Side-chain replacements in a minibinder against a Sphingomonas peptidase A2 domain protein

The target, a peptidase A2 domain-containing protein from Sphingomonas: MRQITGSLNAHRQMVIDVVVQPAQVFVPGVEPTPWVPASNVSILRGLIDTGAGGTCITRSAARAMGLRPRGKARVGGVSGIEYHNRYRFVLGALYEDKGERGYFWFDEVNGADFRDNDDFDVLIGMDVIGQGDLHVFRSGRFTWELY

The starting minibinder: MVDLIRDQRDIDRSFFEAARQARFALEFRLGDDTTALAHLRFGRRSITAYIFFYDARGRFIAAARYTQDDRDEDRLHDGLRAYIDRAREILRRQ

Structure prediction before any mutation:
């Protein structure tokens, strides 16, 4: 069974290792390439947040991964209205399979940026969480089964 | 037996499309700078891995296809690793 497993951290958060790449655009006459992590691709912190409807990426992470803004979203918050860039990207979750690194690729994400912070690089919302089965246990363990 | 495709231009489009559409991949670090990335497609009766070999700089070395003629995921990893190790041995000799 392919799944991500983990434990809640000290702040009772579900944080997993993820990778992000720009969405590939298929152009007729140009050979597509499979996604391959470059040796310099950074592993990012993905916070699983069942209270979020959409997936977001921090501004610094979007820049570091070479994402180009694909529009803006206007978001009302406690402090007033803010404009957020939108990005299209491919999100991959890392797992271990018998000592080897595995990757699961989610459907393409179209998500707003988020303010930089010390806790996460990607906020993983229900648009992505719902592509698998998430289980959170009383012990503080969690599993996320992927198909 | 391992059938290696050494020239990226000899890889047909259906091979690339199958690998690109795979949701799962396994990364094998083979020592001495070589990495194999196996893109997994789960068929009705079989599992097919579309494998790309890269050097330390990320340059394409070779591609290969591995097929397991059942859906037994418990033996997949070991079978795939053995296949990849044989492929690497062939690449080193040439």
């Amino acid at each position: 069974m392919r799944q991500i497993t983990g434990s809640l951290n000290a702040h009772r958060q579900m944080v997993i290792d993820v990778v992000v790449q720009p969405a590939q655009v298929f152009v007729p006459g140009v050979e597509p390439t499979p996604w391959v992590p470059a040796s310099n691709v950074s592993i990012l912190r993905g916070l699983i947040d069942t209270g979020a409807g959409g997936t977001c990426i921090t501004r610094s992470a979007a820049r570091a991964m070479g994402l180009r803004p694909r529009g803006k979203a206007r978001v009302g918050g406690v402090s007033g209205i803010e404009y957020h860039n939108r990005y299209r990207f491919v999100l991959g979750a890392l797992y271990e399979d018998k000592g080897e690194r595995g990757y699961f690729w989610f459907d393409e994400v179209n998500g707003a940026d988020f303010r930089d912070n010390d806790d996460f690089d990607v906020l993983i919302g229900m648009d992505v969480i719902g592509q698998g089965d998430l289980h959170v246990f009383r012990s503080g363990r969690f599993t996320w089964e992927l198909y | 037996m391992v059938d290696l495709i050494r020239d990226q231009r000899d890889i047909d489009r259906s091979f690339f499309e199958a690998a690109r559409q795979a949701r799962f991949a396994l990364e094998f670090r083979l020592g001495d700078d070589t990495t194999a990335l196996a893109h997994l497609r789960f068929g009705r009766r079989s599992i097919t891995a579309y494998i790309f070999f890269y050097d330390a700089r990320g340059r394409f070395i070779a591609a290969a296809r591995y097929t397991q003629d059942d859906r037994d995921e418990d033996r997949l990893h070991d079978g795939l690793r053995a296949y990849i190790d044989r492929a690497r041995e062939i690449l080193r000799r040439q």

The binder's first strand pairs with a target strand, forming backbone hydrogen bonds to Arg101, Tyr103 and Trp105. Its first helix lies against the target loop around Pro34, and its second helix meets target Lys98 and Glu100. All binding verdicts here come from assessing interfaces in predicted structures, so structures and outcomes alike are computed, not measured.

The first mutant changes glutamate 27 to leucine and phenylalanine 28 to tryptophan. Binder Glu27 forms a salt bridge with target Arg101 and a hydrogen bond with Tyr103, while binder Phe28 rests on target Glu100. Predicted affinity falls sharply. The tryptophan adds a hydrogen bond to Glu100, and the leucine keeps the backbone pairing, but both polar side-chain links at position 27 vanish, a plausible cause.

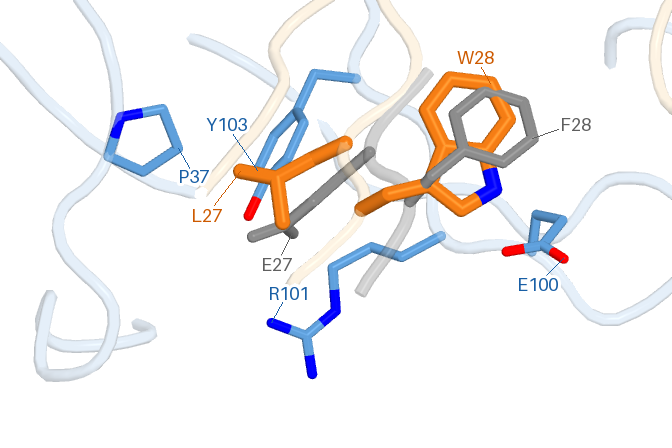
Glutamate 27 to leucine and phenylalanine 28 to tryptophan near target Glu100, Arg101 and Tyr103, with old side chains gray, new ones orange and target residues blue. Here and below, any dashes link polar atoms that lie close in one sampled model; the discussion ignores those that don't recur across predictions.

Returning to the start, a mutant changes isoleucine 84 to valine and aspartate 85 to arginine, second-helix residues with no lasting target contact. It outperforms the start in silico and becomes the best design so far. Neither new residue reaches the target. Binder Asp74 trades a backbone hydrogen bond to target Lys98 for a salt bridge, but the contacts do not clearly explain the gain.

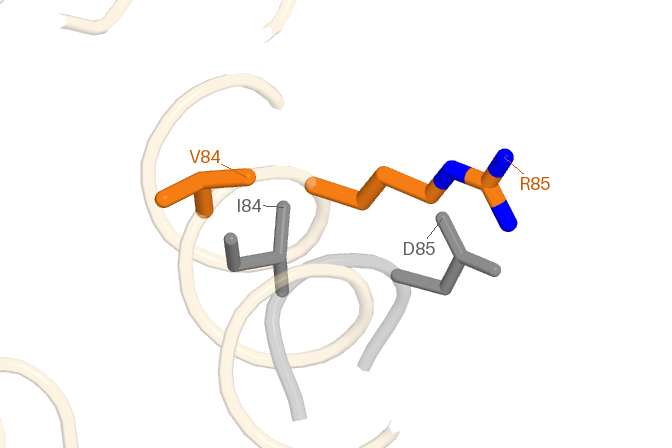
Isoleucine 84 to valine and aspartate 85 to arginine, with no target residue near enough to draw.

Next come arginine 13 to serine and phenylalanine 42 to proline. The arginine lies against target Phe26, and the phenylalanine grazes target Arg2. Predicted affinity holds about level, and the pair is not kept. Neither new side chain engages the target, suggesting that the old contacts are dispensable.

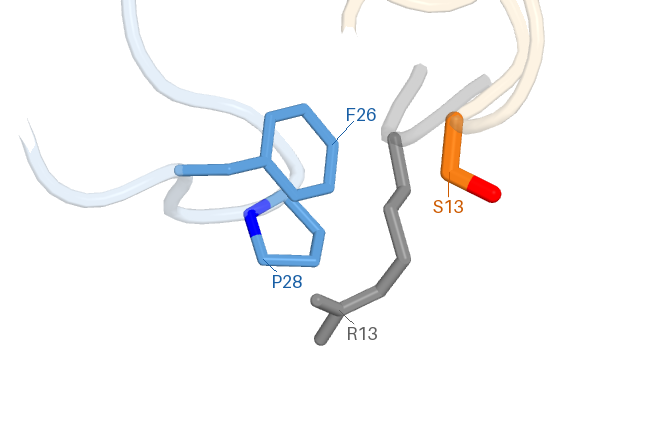
Arginine 13 to serine near target Phe26 and Pro28.

Another mutant combines glutamate 27 to proline, phenylalanine 42 to tyrosine and loop arginine 57 to glutamate. The first residue holds target Arg101 and Tyr103, while the others brush target Arg2 and Asn40, respectively. This is expected to be a much weaker binder. The tyrosine gains a hydrogen bond to Arg2, but proline has no amide hydrogen, and the backbone bond to Arg101 disappears. Disrupted strand pairing probably contributes.

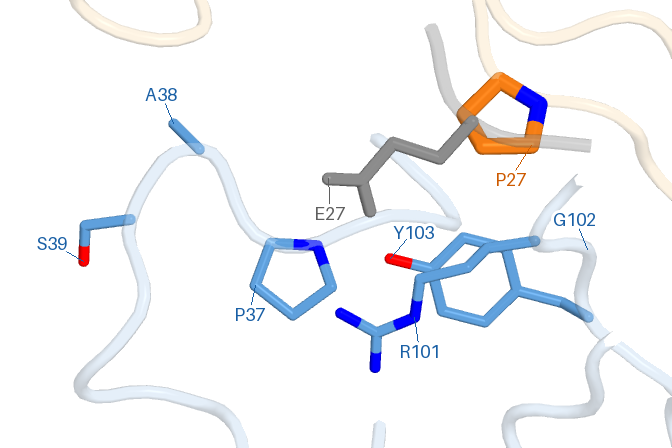
Glutamate 27 to proline near target Arg101, Gly102 and Tyr103.

Serine 14 to arginine and alanine 19 to phenylalanine, in the first helix, are tried with histidine 39 to tyrosine, in the second strand. The serine has no steady partner, the alanine skims target Trp35, and the histidine packs against it. The mutant underperforms in silico. Binder Phe19 reaches target Phe26, but Tyr39 leaves Trp35, and the binder loses packing on target Pro32 and Pro37. The larger rings may fit this loop poorly.

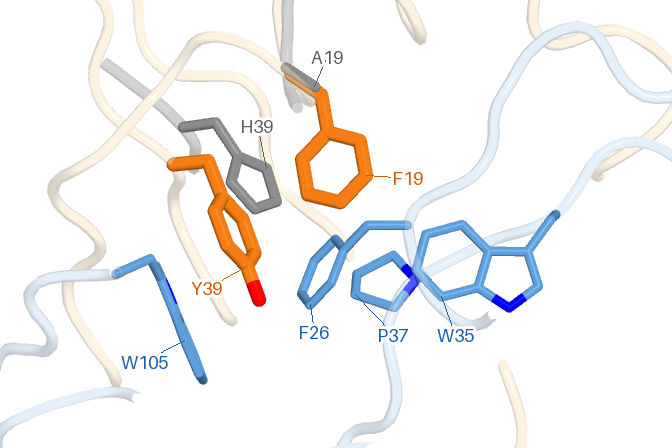
Histidine 39 to tyrosine and alanine 19 to phenylalanine near target Phe26, Trp35, Pro37 and Trp105.

Two loop replacements follow, alanine 22 to phenylalanine and glycine 58 to asparagine, at positions that lightly touch target Trp105 and Asn40, respectively. Predicted affinity falls. The phenylalanine finds no partner, whereas the asparagine contacts target Val36 and Pro37 and hydrogen-bonds to Asn40. These added contacts leave the decline unexplained, though losing a flexible glycine could strain the loop.

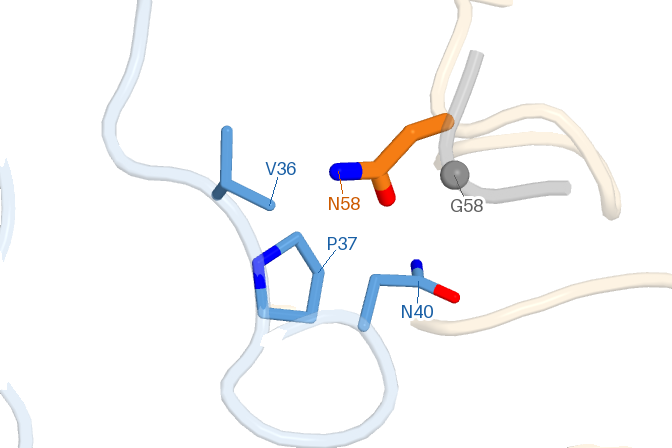
Glycine 58 to asparagine near target Val36, Pro37 and Asn40.

The next mutant carries phenylalanine 16 to leucine, phenylalanine 24 to tyrosine and arginine 29 to methionine. Binder Phe16 covers target Gln24, Val25, Phe26 and Pro32, and binder Phe24 sits among target Arg2, Tyr95, Phe104 and Tyr147. Binder Arg29 lies near the like-charged target Arg101. A weaker binder is expected. The leucine and methionine make no steady contact, and the tyrosine gives up Phe104 and Tyr147 for hydrogen bonds to target Tyr95 and Asp97. Packing lost without compensation may be responsible.

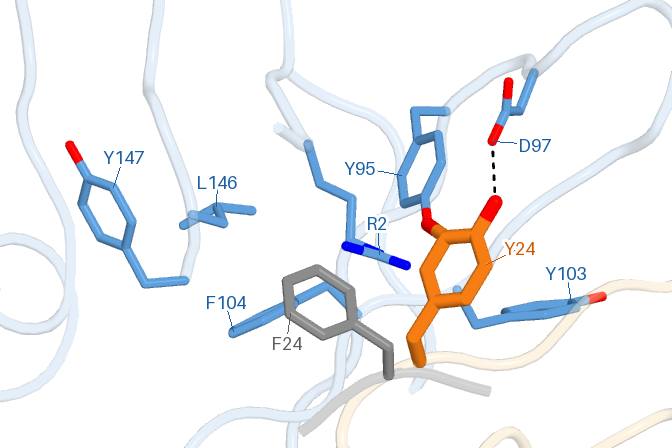
Phenylalanine 24 to tyrosine near target Arg2, Tyr95, Asp97, Phe104 and Tyr147.

Phenylalanine 24 to aspartate, in that same aromatic patch, is paired with aspartate 74 to glutamate, at a salt bridge to target Lys98. The mutant performs about as well in silico as the best design so far, which stays. Binder Asp24 forms a salt bridge with target Arg2, hydrogen-bonds to Tyr95 and still touches Phe104, while binder Glu74 retains Lys98. Charge pairing may make up for the missing ring.

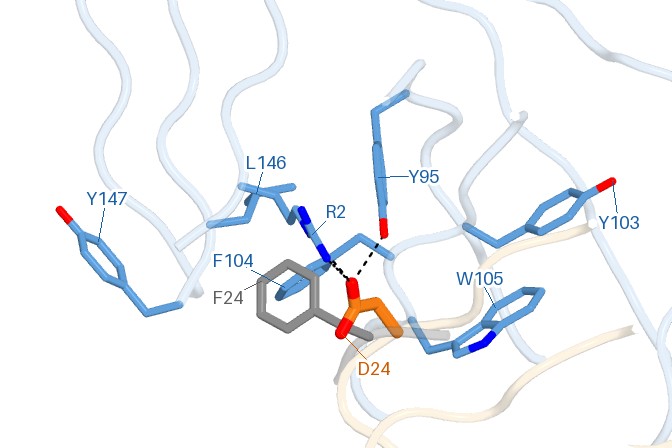
Phenylalanine 24 to aspartate near target Arg2, Tyr95 and Phe104.

Phenylalanine 24 to methionine comes with glutamate 27 to serine and tyrosine 54 to leucine. The first two positions face the aromatic patch and target Arg101 and Tyr103. The third-strand tyrosine hydrogen-bonds to the backbone of target Trp35 and leans on Pro37. Predicted affinity drops steeply. The methionine keeps only Arg2 and Phe104, the serine only its backbone bond, and the leucine nothing, so the cost may be shared.

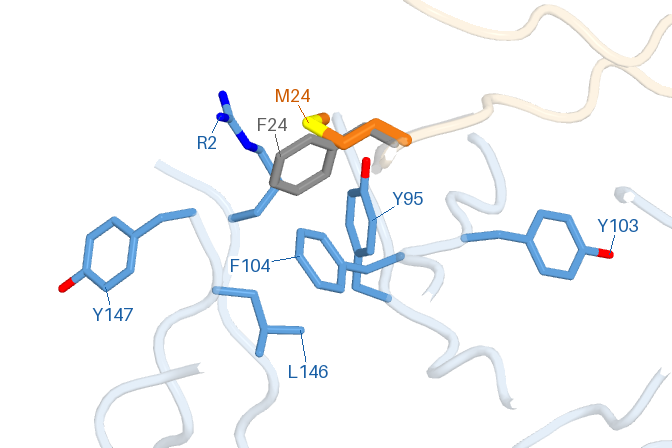
Phenylalanine 24 to methionine near target Arg2, Tyr95, Phe104 and Tyr147.

Another mutant has arginine 20 to leucine, alanine 25 to isoleucine and phenylalanine 28 to threonine. The arginine grazes target Gln24 and Trp35, the alanine pairs with the backbone of target Tyr103, and the phenylalanine covers target Glu100. It underperforms badly in silico. The leucine remains marginal, and the threonine nearly loses Glu100. The isoleucine packs against Tyr103 and target Trp105, but binder Leu37 loses Tyr103, which may signal crowding.

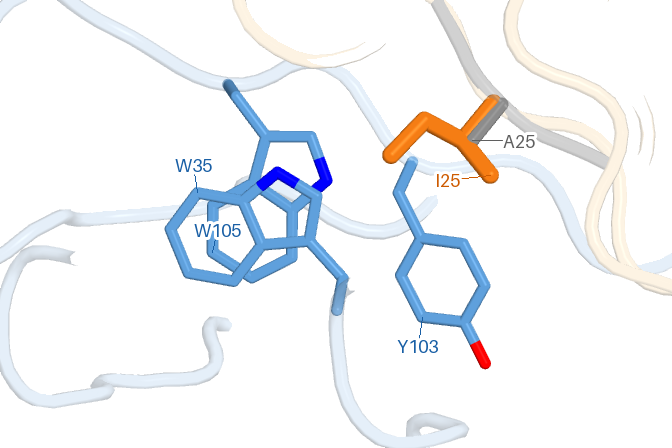
Alanine 25 to isoleucine near target Trp35, Tyr103 and Trp105.

Alanine 19 to phenylalanine and histidine 39 to tyrosine, both beside target Trp35, now return with serine 14 unchanged. Predicted affinity again falls. This time both rings settle on target Pro34, and binder contacts with target Phe26 and Pro37 are lost. The pair thus suffices for a decline, although neither member is tested alone.

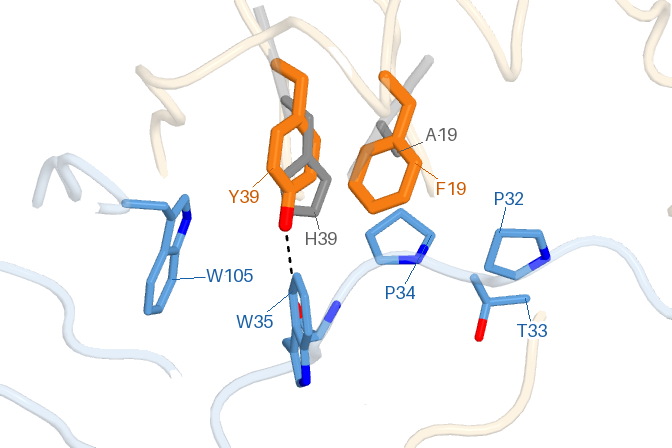
Alanine 19 to phenylalanine and histidine 39 to tyrosine near target Thr33, Pro34 and Trp35.

Glutamine 8 to arginine and arginine 81 to asparagine alter a loop contact with target Glu31 and a helix salt bridge to target Glu100, respectively. The result is expected to be a weaker binder. The new arginine only skims the target loop, and the short, neutral asparagine loses Glu100. The missing salt bridge is a likely factor.

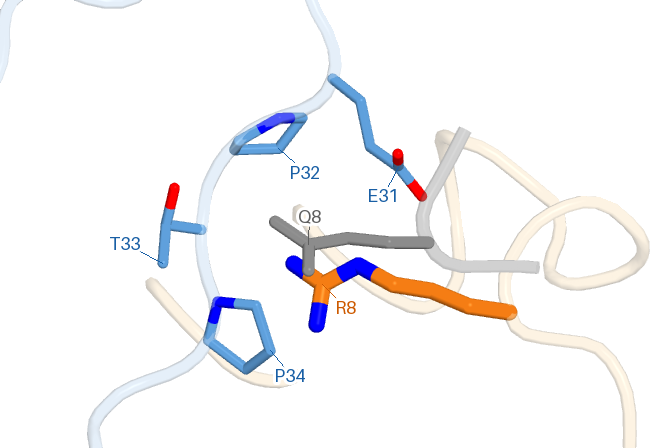
Glutamine 8 to arginine near target Glu31, Pro32, Thr33 and Pro34.

A further mutant changes phenylalanine 16 to serine, histidine 39 to glutamine and leucine 76 to phenylalanine. The old phenylalanine covers target Gln24 through Phe26 and Pro32, the histidine meets target Trp35, and the second-helix leucine has no steady partner. Predicted affinity rises, making this the best design so far. The pose shifts: binder Ser16 touches target Pro34 and hydrogen-bonds to the Trp35 backbone, and binder Gln39 hydrogen-bonds to target Trp105. Binder Phe76 stays clear of the target. Smaller polar side chains may let the loop settle better, though no replacement is isolated.

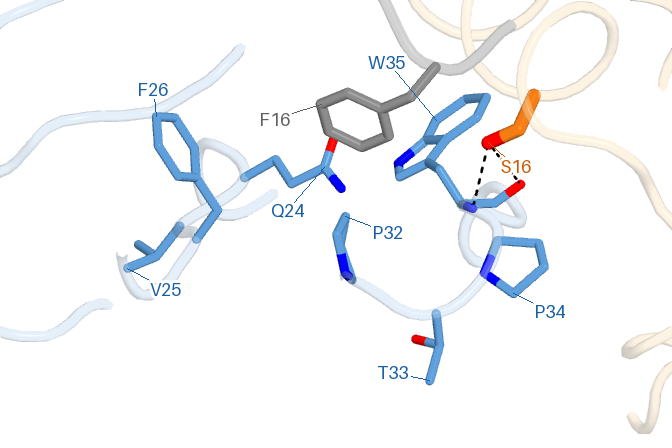
Phenylalanine 16 to serine near target Phe26, Pro32, Pro34 and Trp35.

On this design, arginine 59 to glutamate, isoleucine 61 to leucine and arginine 65 to glutamate alter the fourth strand and the loop before it, at positions without steady target contacts. The mutant falls far behind in silico. It cannot be placed reliably on the target, so contacts offer no explanation. The charge reversals might disturb the binder's fold or electrostatics.

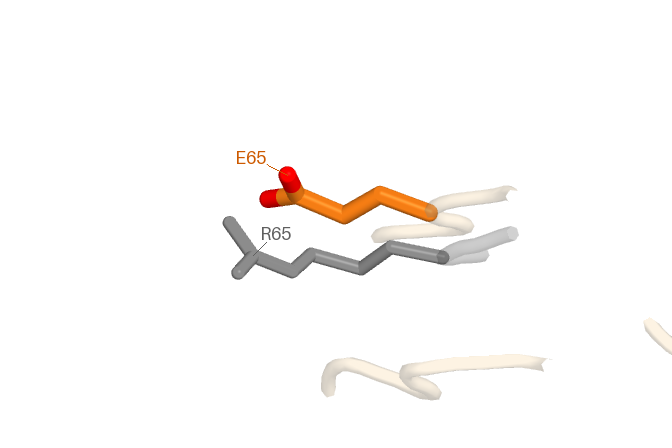
Arginine 65 to glutamate, laid onto the earlier design's pose, with no target residue near enough to draw.

Alanine 25 to methionine is combined with glutamate 27 to tyrosine and loop phenylalanine 60 to glutamate. The alanine fits against target Tyr103 and Trp105, the glutamate holds target Arg101 and Tyr103, and the phenylalanine touches target Val36. A much weaker binder is expected. No dependable binding arrangement emerges, perhaps because added bulk and a lost salt bridge upset the paired strand.

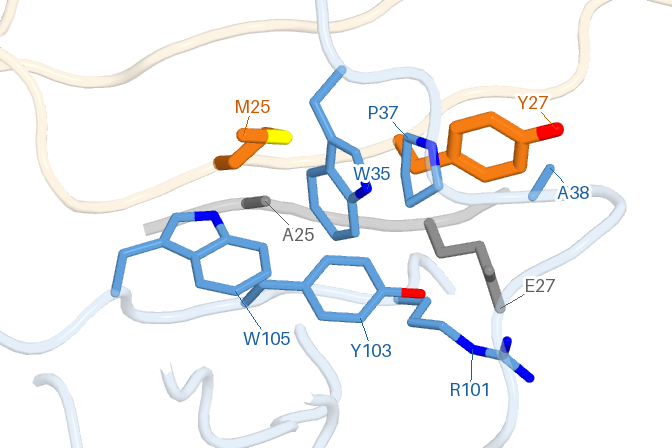
Glutamate 27 to tyrosine and alanine 25 to methionine near target Arg101, Tyr103 and Trp105.

The best design overall carries phenylalanine 16 to serine, histidine 39 to glutamine, leucine 76 to phenylalanine, isoleucine 84 to valine and aspartate 85 to arginine. It far outperforms the start in silico, with a confidently predicted interface.

Its sequence: MVDLIRDQRDIDRSFSEAARQARFALEFRLGDDTTALAQLRFGRRSITAYIFFYDARGRFIAAARYTQDDRDEDRFHDGLRAYVRRAREILRRQ

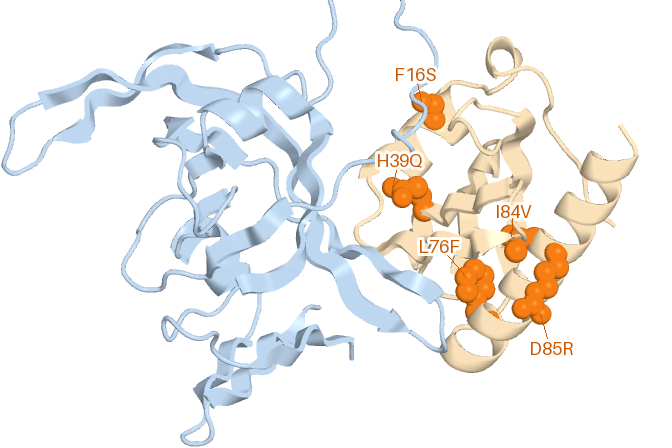
The final complex, with the target pale blue, the binder pale orange and side chains that differ from the start as orange spheres.

The predictions favor an intact binder strand paired with target Arg101, Tyr103 and Trp105, with a small alanine at binder position 25 and glutamate at 27. Every mutant altering either fares far worse, though always with other replacements present. Binder position 24 suits phenylalanine against the target's aromatic patch, and appears to tolerate aspartate paired with target Arg2.

Along the second helix, the predictions favor acidic residues facing target Lys98 and arginine at binder position 81 facing target Glu100. Near target Trp35 and Trp105, they favor modest hydrogen-bonding side chains such as binder Ser16 and Gln39. They argue against proline in the paired strand, large rings at binder positions 19 and 39 together, and the combined changes at 59, 61 and 65, even though those residues make no steady contact with the target.